The target is a DUF4157 domain-containing protein.

Target sequence: MNTVIKAALLVLTSLALFGCQDKTAIYANPPSHMVDQIEAYLPLSMKYVEKNEQIALLQGEPLSPQFIEVAHRIGIKHPEKVRVIYADTLPLPENESLLFQMQRLGLDSPYFIGATFGYGIWIANQAKGDKLLLSHELIHVKQAETVGLEAFTKDYLLQLSIFGYAEAPIELEAYSNAEGYL

Starting minibinder sequence: MIYPEYLLFDADGNEIDFDEDYFFPDPVDDDDVDDDDALIYGRIIYYDDDGNVVDVRDFSFYVRNPDLLRRR

A model of the two together, with the target as the first chain:
């Protein structure tokens, strides 16, 4: 209990350093240096995202009929394009600078058991059959389908930089709505 | 639960404060390293719920425009 509280306090301390500001206002007009850094990382990010989408599209399984219906309720226009790949570990970038940024932004936690790259969904083998998780990841498919993968990736990095993972609107939408589509 | 601590160092071993105003340095693709790019060393220390170190990961990467880094 005390170690979990200490870790929660450390996370809260980091959020408190940024939580003194109106994060919604910052997101509406982000500092130019933050946007410039995200744009500098965007080619490396897209290389990582597109590689792992392609692996899933080549090796993954199509959605079940049940999850085709879930994808339709979510609003995915092309649920037949979705592929789900199962692996012992989720993919990480090969570039160490990008990996460090992902780790700082909280995207490499050992507790992450799903990741969405366009139409490619990666699920940890230990989470195979988790319907709530798959619905969550399908919401990310819809989000990327709607604005385009590069635009979604850029916006996600911006939201993580401003809000952190737990408060990013992209993640809040997925967490808040995943059960309702099942 | 596993909790990370992040440390960065310049090539001289000076700790870099990377949580400040800017800034991640300009990233360098591994295929595009230049003679003038600076090598940055990193360490991640992983702790368990009791505060014991359970893993340490060392890594490094190149940056362009290293003058943007904050130093301690």
């Amino acid at each position: 209990m005390n170690t979990v509280i200490k870790a929660a306090l450390l996370v809260l301390t980091s959020l408190a350093l940024f939580g003194c500001q109106d994060k919604t206002a910052i997101y509406a007009n982000p500092p130019s240096h933050m946007v410039d850094q995200i744009e500098a990382y965007l080619p490396l990010s897209m290389k990582y995202v597109e590689k792992n989408e392609q692996i899933a599209l080549l090796q993954g399984e199509p959605l079940s009929p049940q999850f085709i219906e879930v994808a339709h309720r979510i609003g995915i226009k092309h649920p037949e394009k979705v592929r789900v790949i199962y692996a012992d570990t989720l993919p990480l970038p090969e570039n160490e600078s990008l990996l460090f940024q992902m780790q700082r932004l909280g995207l490499d936690s050992p507790y992450f058991i799903g990741a969405t790259f366009g139409y490619g969904i990666w699920i940890a083998n230990q989470a195979k059959g988790d319907k709530l998780l798959l619905s969550h990841e399908l919401i990310h498919v819809k989000q990327a389908e709607t604005v385009g993968l590069e635009a979604f990736t850029k916006d996600y990095l911006l939201q993580l930089s401003i809000f952190g993972y737990a408060e990013a609107p992209i993640e809040l939408e997925a967490y808040s709505n995943a059960e309702g589509y099942l | 639960m596993i909790y990370p601590e992040y440390l960065l160092f310049d090539a001289d071993g000076n700790e870099i404060d990377f949580d400040e105003d800017y800034f991640f340095p300009d990233p360098v693709d591994d295929d595009d390293v230049d003679d003038d790019d600076a090598l940055i060393y990193g360490r991640i220390i992983y702790y368990d719920d009791d505060g014991n170190v359970v893993d340490v990961r060392d890594f490094s990467f190149y940056v362009r425009n290293p003058d943007l880094l904050r130093r301690r």

All structures and effects on binding described here were computed, and none has been tested by experiment.

The first mutant, F61V, was predicted to form a far poorer interface than its parent, the starting design. On the binder's third strand, Phe61 had rested against Glu96 and Ser97 in a target helix, and with valine there the complex could not be modeled reliably. A short, branched side chain probably cannot cover the surface that the flat ring did. The parent was kept.

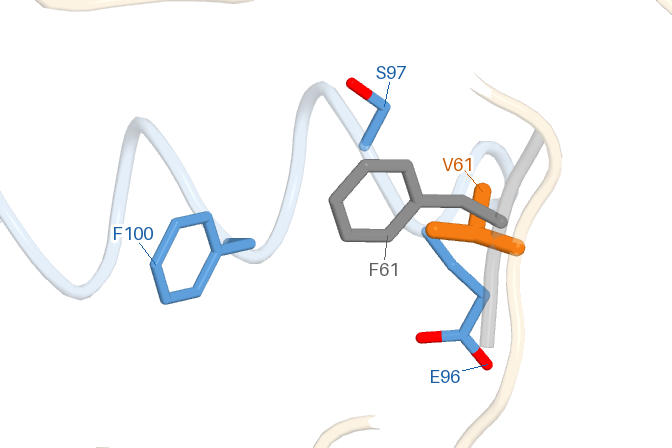
F61V overlaid on the parent's pose near target Glu96, Ser97 and Phe100, with the old side chain gray, the new one orange and target residues blue. The close-ups each come from a single predicted structure, whose polar contacts are dashed; the discussion ignores those that don't recur across predictions.

The D30L mutant was expected to bind more weakly than the parent. Asp30, in a binder loop, had formed a hydrogen bond with the target's Asn95, and the mutant had no dependable binding position. A leucine side chain cannot make that bond, which may explain the decline. The substitution was dropped.

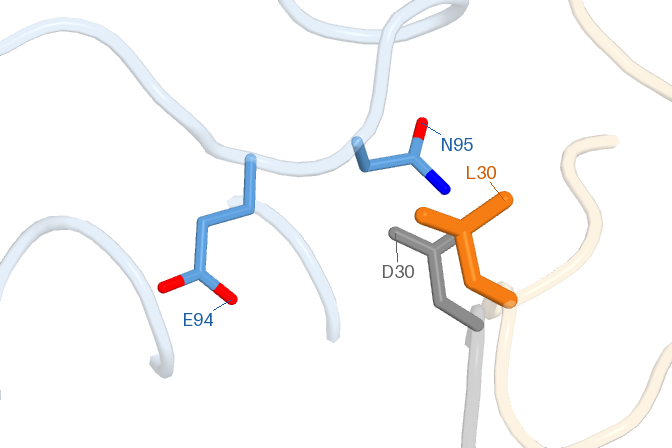
D30L beside target Glu94 and Asn95.

For M1Y+P27F+D29W+F61Y, predicted binding was far lower. In the binder, Met1 had made no lasting contact, but Pro27 had sat against the target's Ala40, Tyr41 and Leu44, and Asp29 had touched target Leu44 while forming a salt bridge with Lys47. The mutant put bulky rings at both loop positions, removed that charge and added a hydroxyl to the binder's Phe61. No trustworthy pose emerged, so the damage could not be traced to any one substitution, and the parent stood.

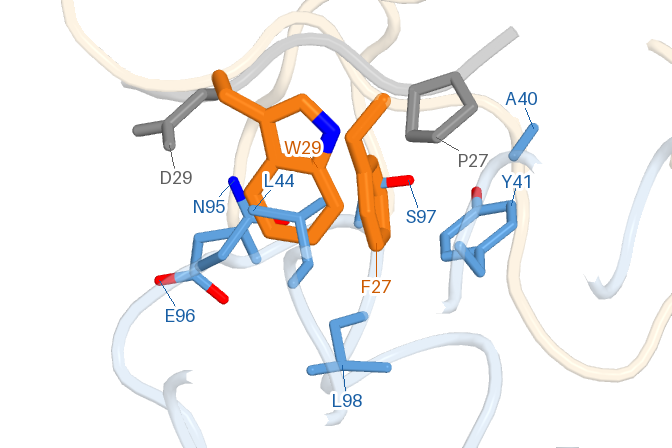
P27F and D29W overlaid on the parent's pose, with target Ala40, Tyr41, Leu44 and Asn95 through Leu98.

The modeled interface of R57M+F61M was far worse than the parent's. Both positions lie on the binder's third strand and had faced the target's Glu96, Arg57 through a salt bridge and Phe61 through its ring. Methionine supplies neither a charge nor a rigid, flat face. Either loss could have left the binder's placement as uncertain as it became, and neither substitution was kept.

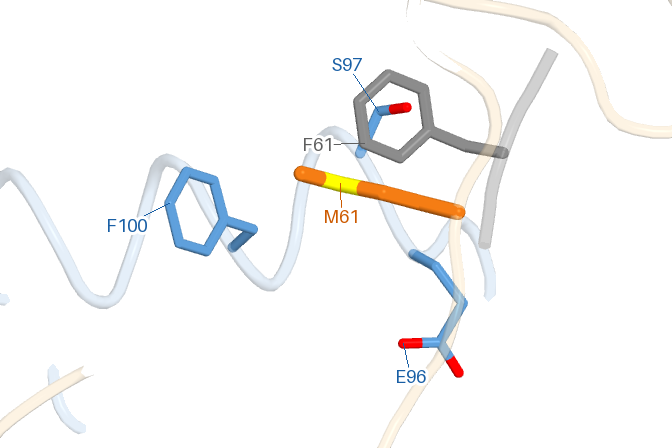
F61M near target Glu96, Ser97 and Phe100.

The V28M+F59E mutant was predicted to bind far more weakly than the parent, and its position on the target was unresolved. The binder's Val28 had bonded to target Asn95 through its backbone, which methionine could in principle also do. Binder Phe59 had lain against the target's Glu96 and Phe100, so glutamate there would put a negative charge beside both an acid and a hydrophobic ring. That made F59E the likelier culprit, though it was not tried alone. The starting design remained the parent.

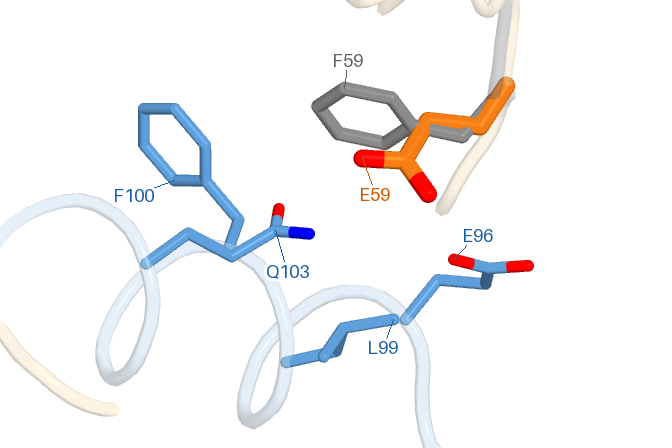
F59E overlaid on the parent's pose among target Glu96, Leu99, Phe100 and Gln103.

With Y22N+G42P, computed binding was higher, and this mutant became the parent. The binder's Tyr22 had only grazed target His33 and Gln37, and asparagine made no persistent contact. On the second strand, Gly42 had contributed no regular contact, whereas proline offered a nonpolar ring to the target's Phe100.

The binder also shifted, bringing its Ile44 onto target Phe100, its Phe59 onto Leu99 and its Asp26 onto Ala40. In exchange, binder Leu8 left Phe100, Tyr6 lost its hydrogen bond to the backbone of target Gln103, and Asp31 lost its salt bridge with target Lys47. Better burial of Phe100 plausibly outweighed these losses, although the two substitutions were never separated.

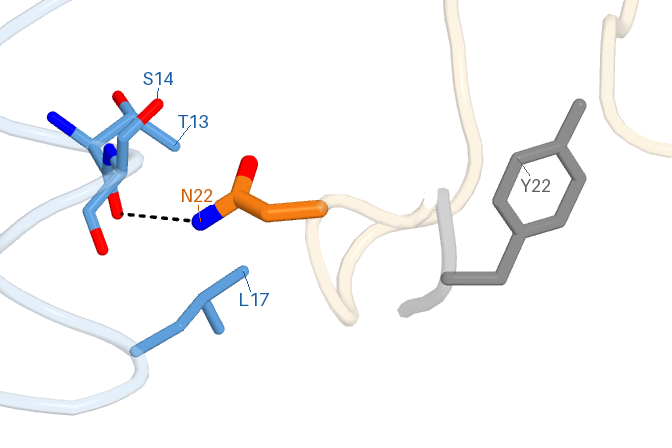
Y22N with the old binder overlaid on the new pose, near target Thr13, Ser14 and Leu17.

Y6F+E20F was predicted to make a better interface than the parent, and both substitutions were carried forward. On the binder's first strand, Tyr6 had touched the target's Leu10 and Arg104, and phenylalanine retained only Arg104. Binder Glu20 had not engaged the target consistently, but Phe20 reached from its loop to both Phe100 and Arg104. The pose moved again, adding a contact between binder Ile44 and target Gln103. An aromatic ring suits both another ring and the flat guanidinium group of arginine, so Phe20 is an attractive explanation, though only the pair was evaluated.

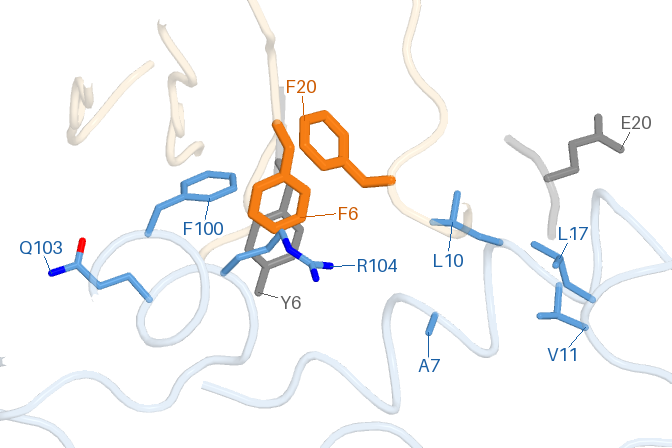
Y6F and E20F, with target residues including Leu10, Phe100, Gln103 and Arg104.

The P4D+F20Y+F23L+P27I mutant was expected to bind far more weakly, and it was set aside. Binder position 4 stayed out of contact, while Tyr20 kept target Arg104 but lost Phe100. Where the binder's Phe23 had touched target His33, Leu23 instead met Arg104 and made a backbone hydrogen bond to Gln101. Binder Ile27 covered the same Ala40, Tyr41 and Leu44 patch as proline. In the altered pose, binder Phe24 gained target Gln101 and Asp26 left target Ala40. Reduced coverage of Phe100 or a less rigid loop may have mattered, but the contacts did not fully explain so large a drop.

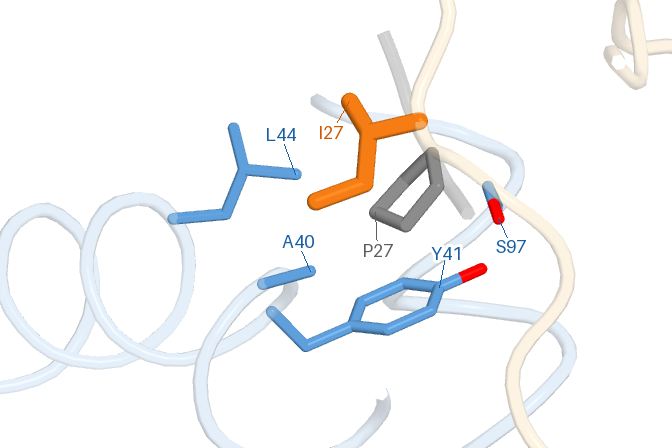
P27I beside target Ala40, Tyr41, Leu44 and Ser97.

For Y3H+P4K+F23L+I45T, predicted binding was higher, making this the new parent. Binder positions 3 and 45 had no regular target contact before or after. Unlike Pro4, Lys4 reached from the first strand to form a salt bridge with the target's Asp108 and hydrogen bonds to the backbone of Gln103 and Arg104. A lysine amine is well suited to the carbonyls exposed at a helix end, especially with an acid nearby.

The binder's Leu23 kept target His33 and added Gln37, and its Tyr46 now leaned against and hydrogen-bonded to Asp108. Binder Arg57 gave up a salt bridge with that aspartate, and Asp26 lost its contact with target Ala40. Lys4 looked the most likely source of the gain, without being isolated. F23L had also appeared in the previous mutant, so it did not settle either outcome alone.

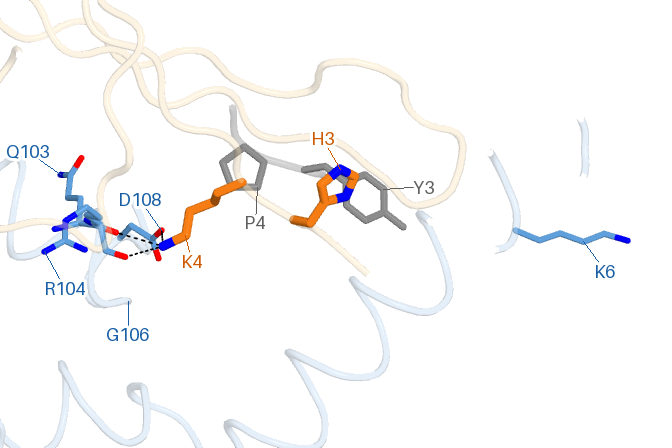
P4K and Y3H near target Lys6, Gln103, Arg104, Gly106 and Asp108.

The interface computed for F6W+P27F+P42F+D58K was far worse than the parent's, and no reliable arrangement was found. Three substitutions enlarged binder side chains already fitted against the target: Phe6 at Arg104, Pro27 at Ala40, Tyr41 and Leu44, and Pro42 at Phe100. The fourth reversed the charge of binder Asp58, which had only brushed target Glu96. Crowding or the loss of proline's backbone restraint could have been responsible. None of the four was kept.

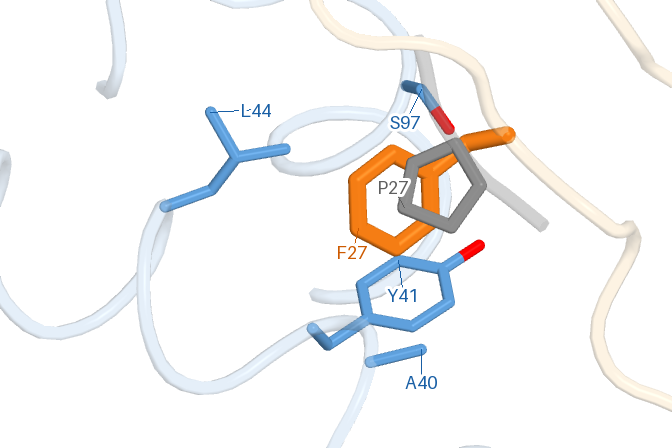
P27F beside target Ala40, Tyr41, Leu44 and Ser97.

The I44V mutant was predicted to bind more weakly than the parent. On the binder's second strand, Ile44 had spanned the target's Phe100 and Gln103, while valine, one carbon shorter, reached only Phe100. Binder Tyr46 no longer rested against target Asp108, and Arg57 lost its hydrogen bond to Gln103. New contacts from binder Phe6 to Phe100 and Gln103, and from the Phe20 backbone to target Arg104, apparently did not compensate. Isoleucine stayed.

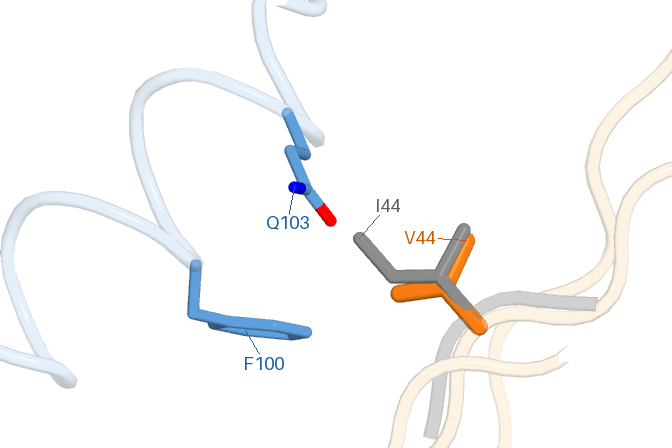
I44V with the old binder overlaid on the new pose, against target Phe100 and Gln103.

With F61K, modeled binding was far lower. By now the binder's Phe61 touched target Phe100 as well as Glu96 and Ser97, and with lysine the complex could not be placed with any certainty. Although lysine might have paired with Glu96, this result and that of F61V suggested that the site depends on a broad nonpolar face. The parent was retained.

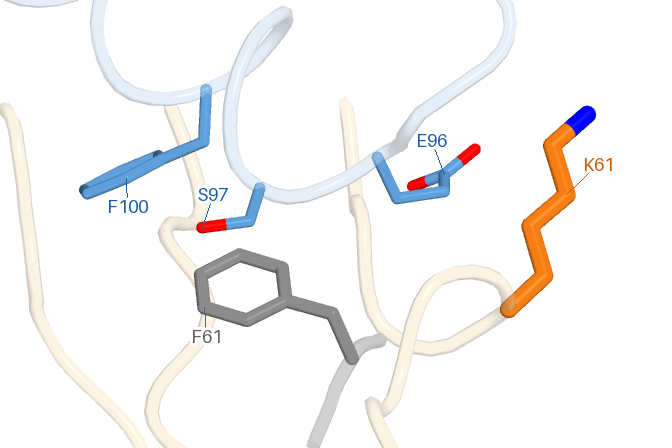
F61K overlaid on the parent's pose near target Glu96, Ser97 and Phe100.

P66S gave a predicted interface worse than the parent's and was not adopted. Position 66 lies in the binder's helix, and neither residue held a contact with the target. Elsewhere, binder Lys4 settled against target Asp108, Arg57 bonded to that residue's backbone, and Phe24 touched target Gln101. These gains do not explain the decline, which may reflect an effect on the binder's own conformation.

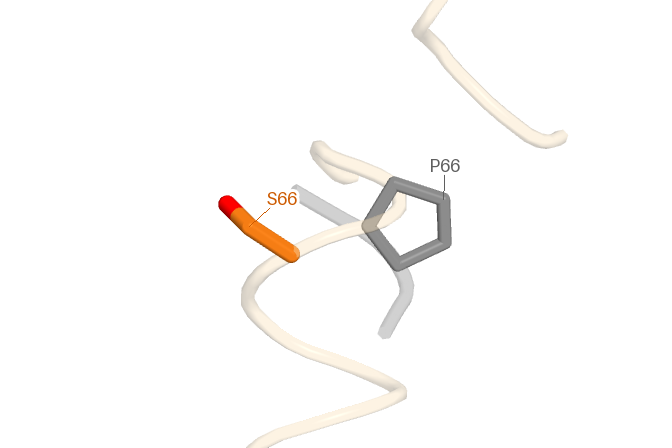
P66S with the old binder overlaid on the new pose, and no target residue close enough to draw.

The L7Y mutant was expected to bind more strongly, and it replaced the parent. Neither leucine nor tyrosine at this first-strand position engaged the target consistently. The only contact gained was between binder Asp29 and target Leu44, so the benefit was presumably indirect, and the contacts reveal little about its cause.

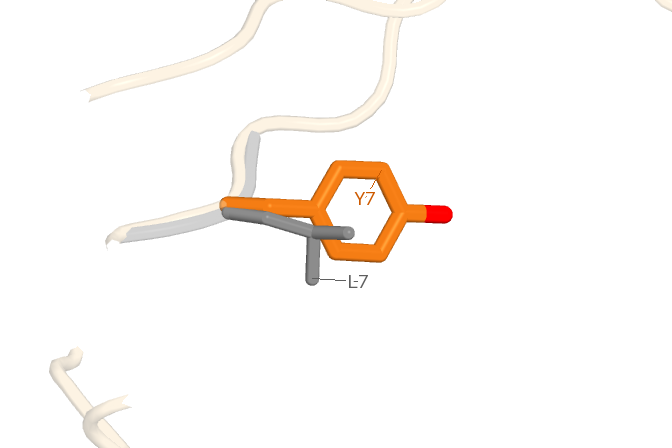
L7Y, with no target residue close enough to draw.

For F6Y+L23F, predicted binding was lower, and the parent stood. Both substitutions restored starting residues. Binder Tyr6 kept the contact with target Arg104 and added a hydrogen bond to its backbone, while Phe23 lost even the slight contact Leu23 had with target His33 and Gln37. Binder Asp21 gained a salt bridge with Arg104, but Phe20 came away from that arginine and Phe59 from target Gln103. The new polar bonds seemingly did not repay the lost packing, though the blame could not be divided between the substitutions.

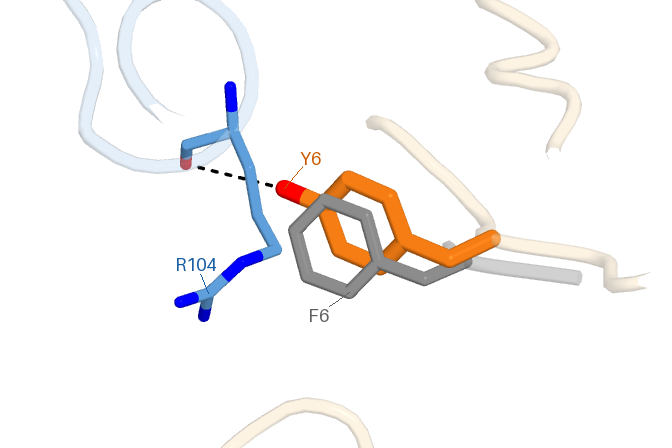
F6Y beside target Arg104.

The best design overall was therefore the L7Y mutant, carrying Y3H+P4K+Y6F+L7Y+E20F+Y22N+F23L+G42P+I45T. Its interface was modeled with confidence and predicted to be far better than the starting one.

Final sequence: MIHKEFYLFDADGNEIDFDFDNLFPDPVDDDDVDDDDALIYPRITYYDDDGNVVDVRDFSFYVRNPDLLRRR

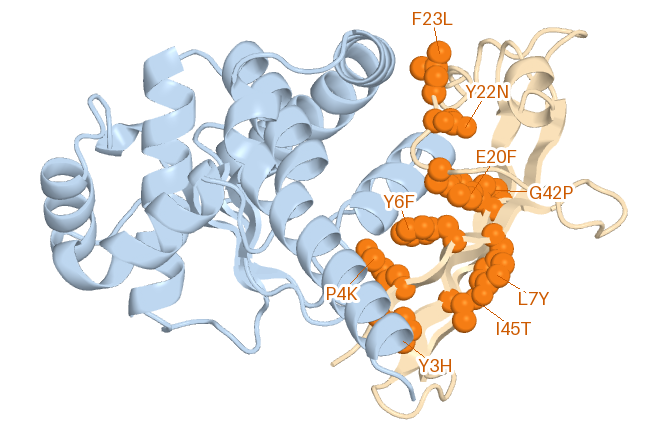
The final complex, with the target pale blue, the binder pale orange and side chains that differ from the start as orange spheres.

The predictions favored a binder that surrounds the target's Phe100 with nonpolar side chains, here Phe20, Phe24, Pro42, Ile44, Phe59 and Phe61. Single substitutions gave the clearest support for phenylalanine at binder position 61 and isoleucine at 44. Near the end of that target helix, the favored designs set the rings of Phe6 and Phe20 against Arg104 and offered hydrogen-bond donors, Lys4, Tyr46 and Arg57, to the region around target Gln103 and Asp108.

In the binder's loop, they kept compact Pro27 against target Ala40, Tyr41 and Leu44, acidic Asp29 opposite Lys47, and backbone hydrogen bonds from Phe24 and Val28 to target Gln37 and Asn95. The predictions argued against shrinking or charging the side chains around Phe100, and against replacing binder Asp30 with leucine or Pro66 with serine. Bulkier residues at binder positions 27, 29 and 42 also appear best avoided, although that evidence came only from combined substitutions.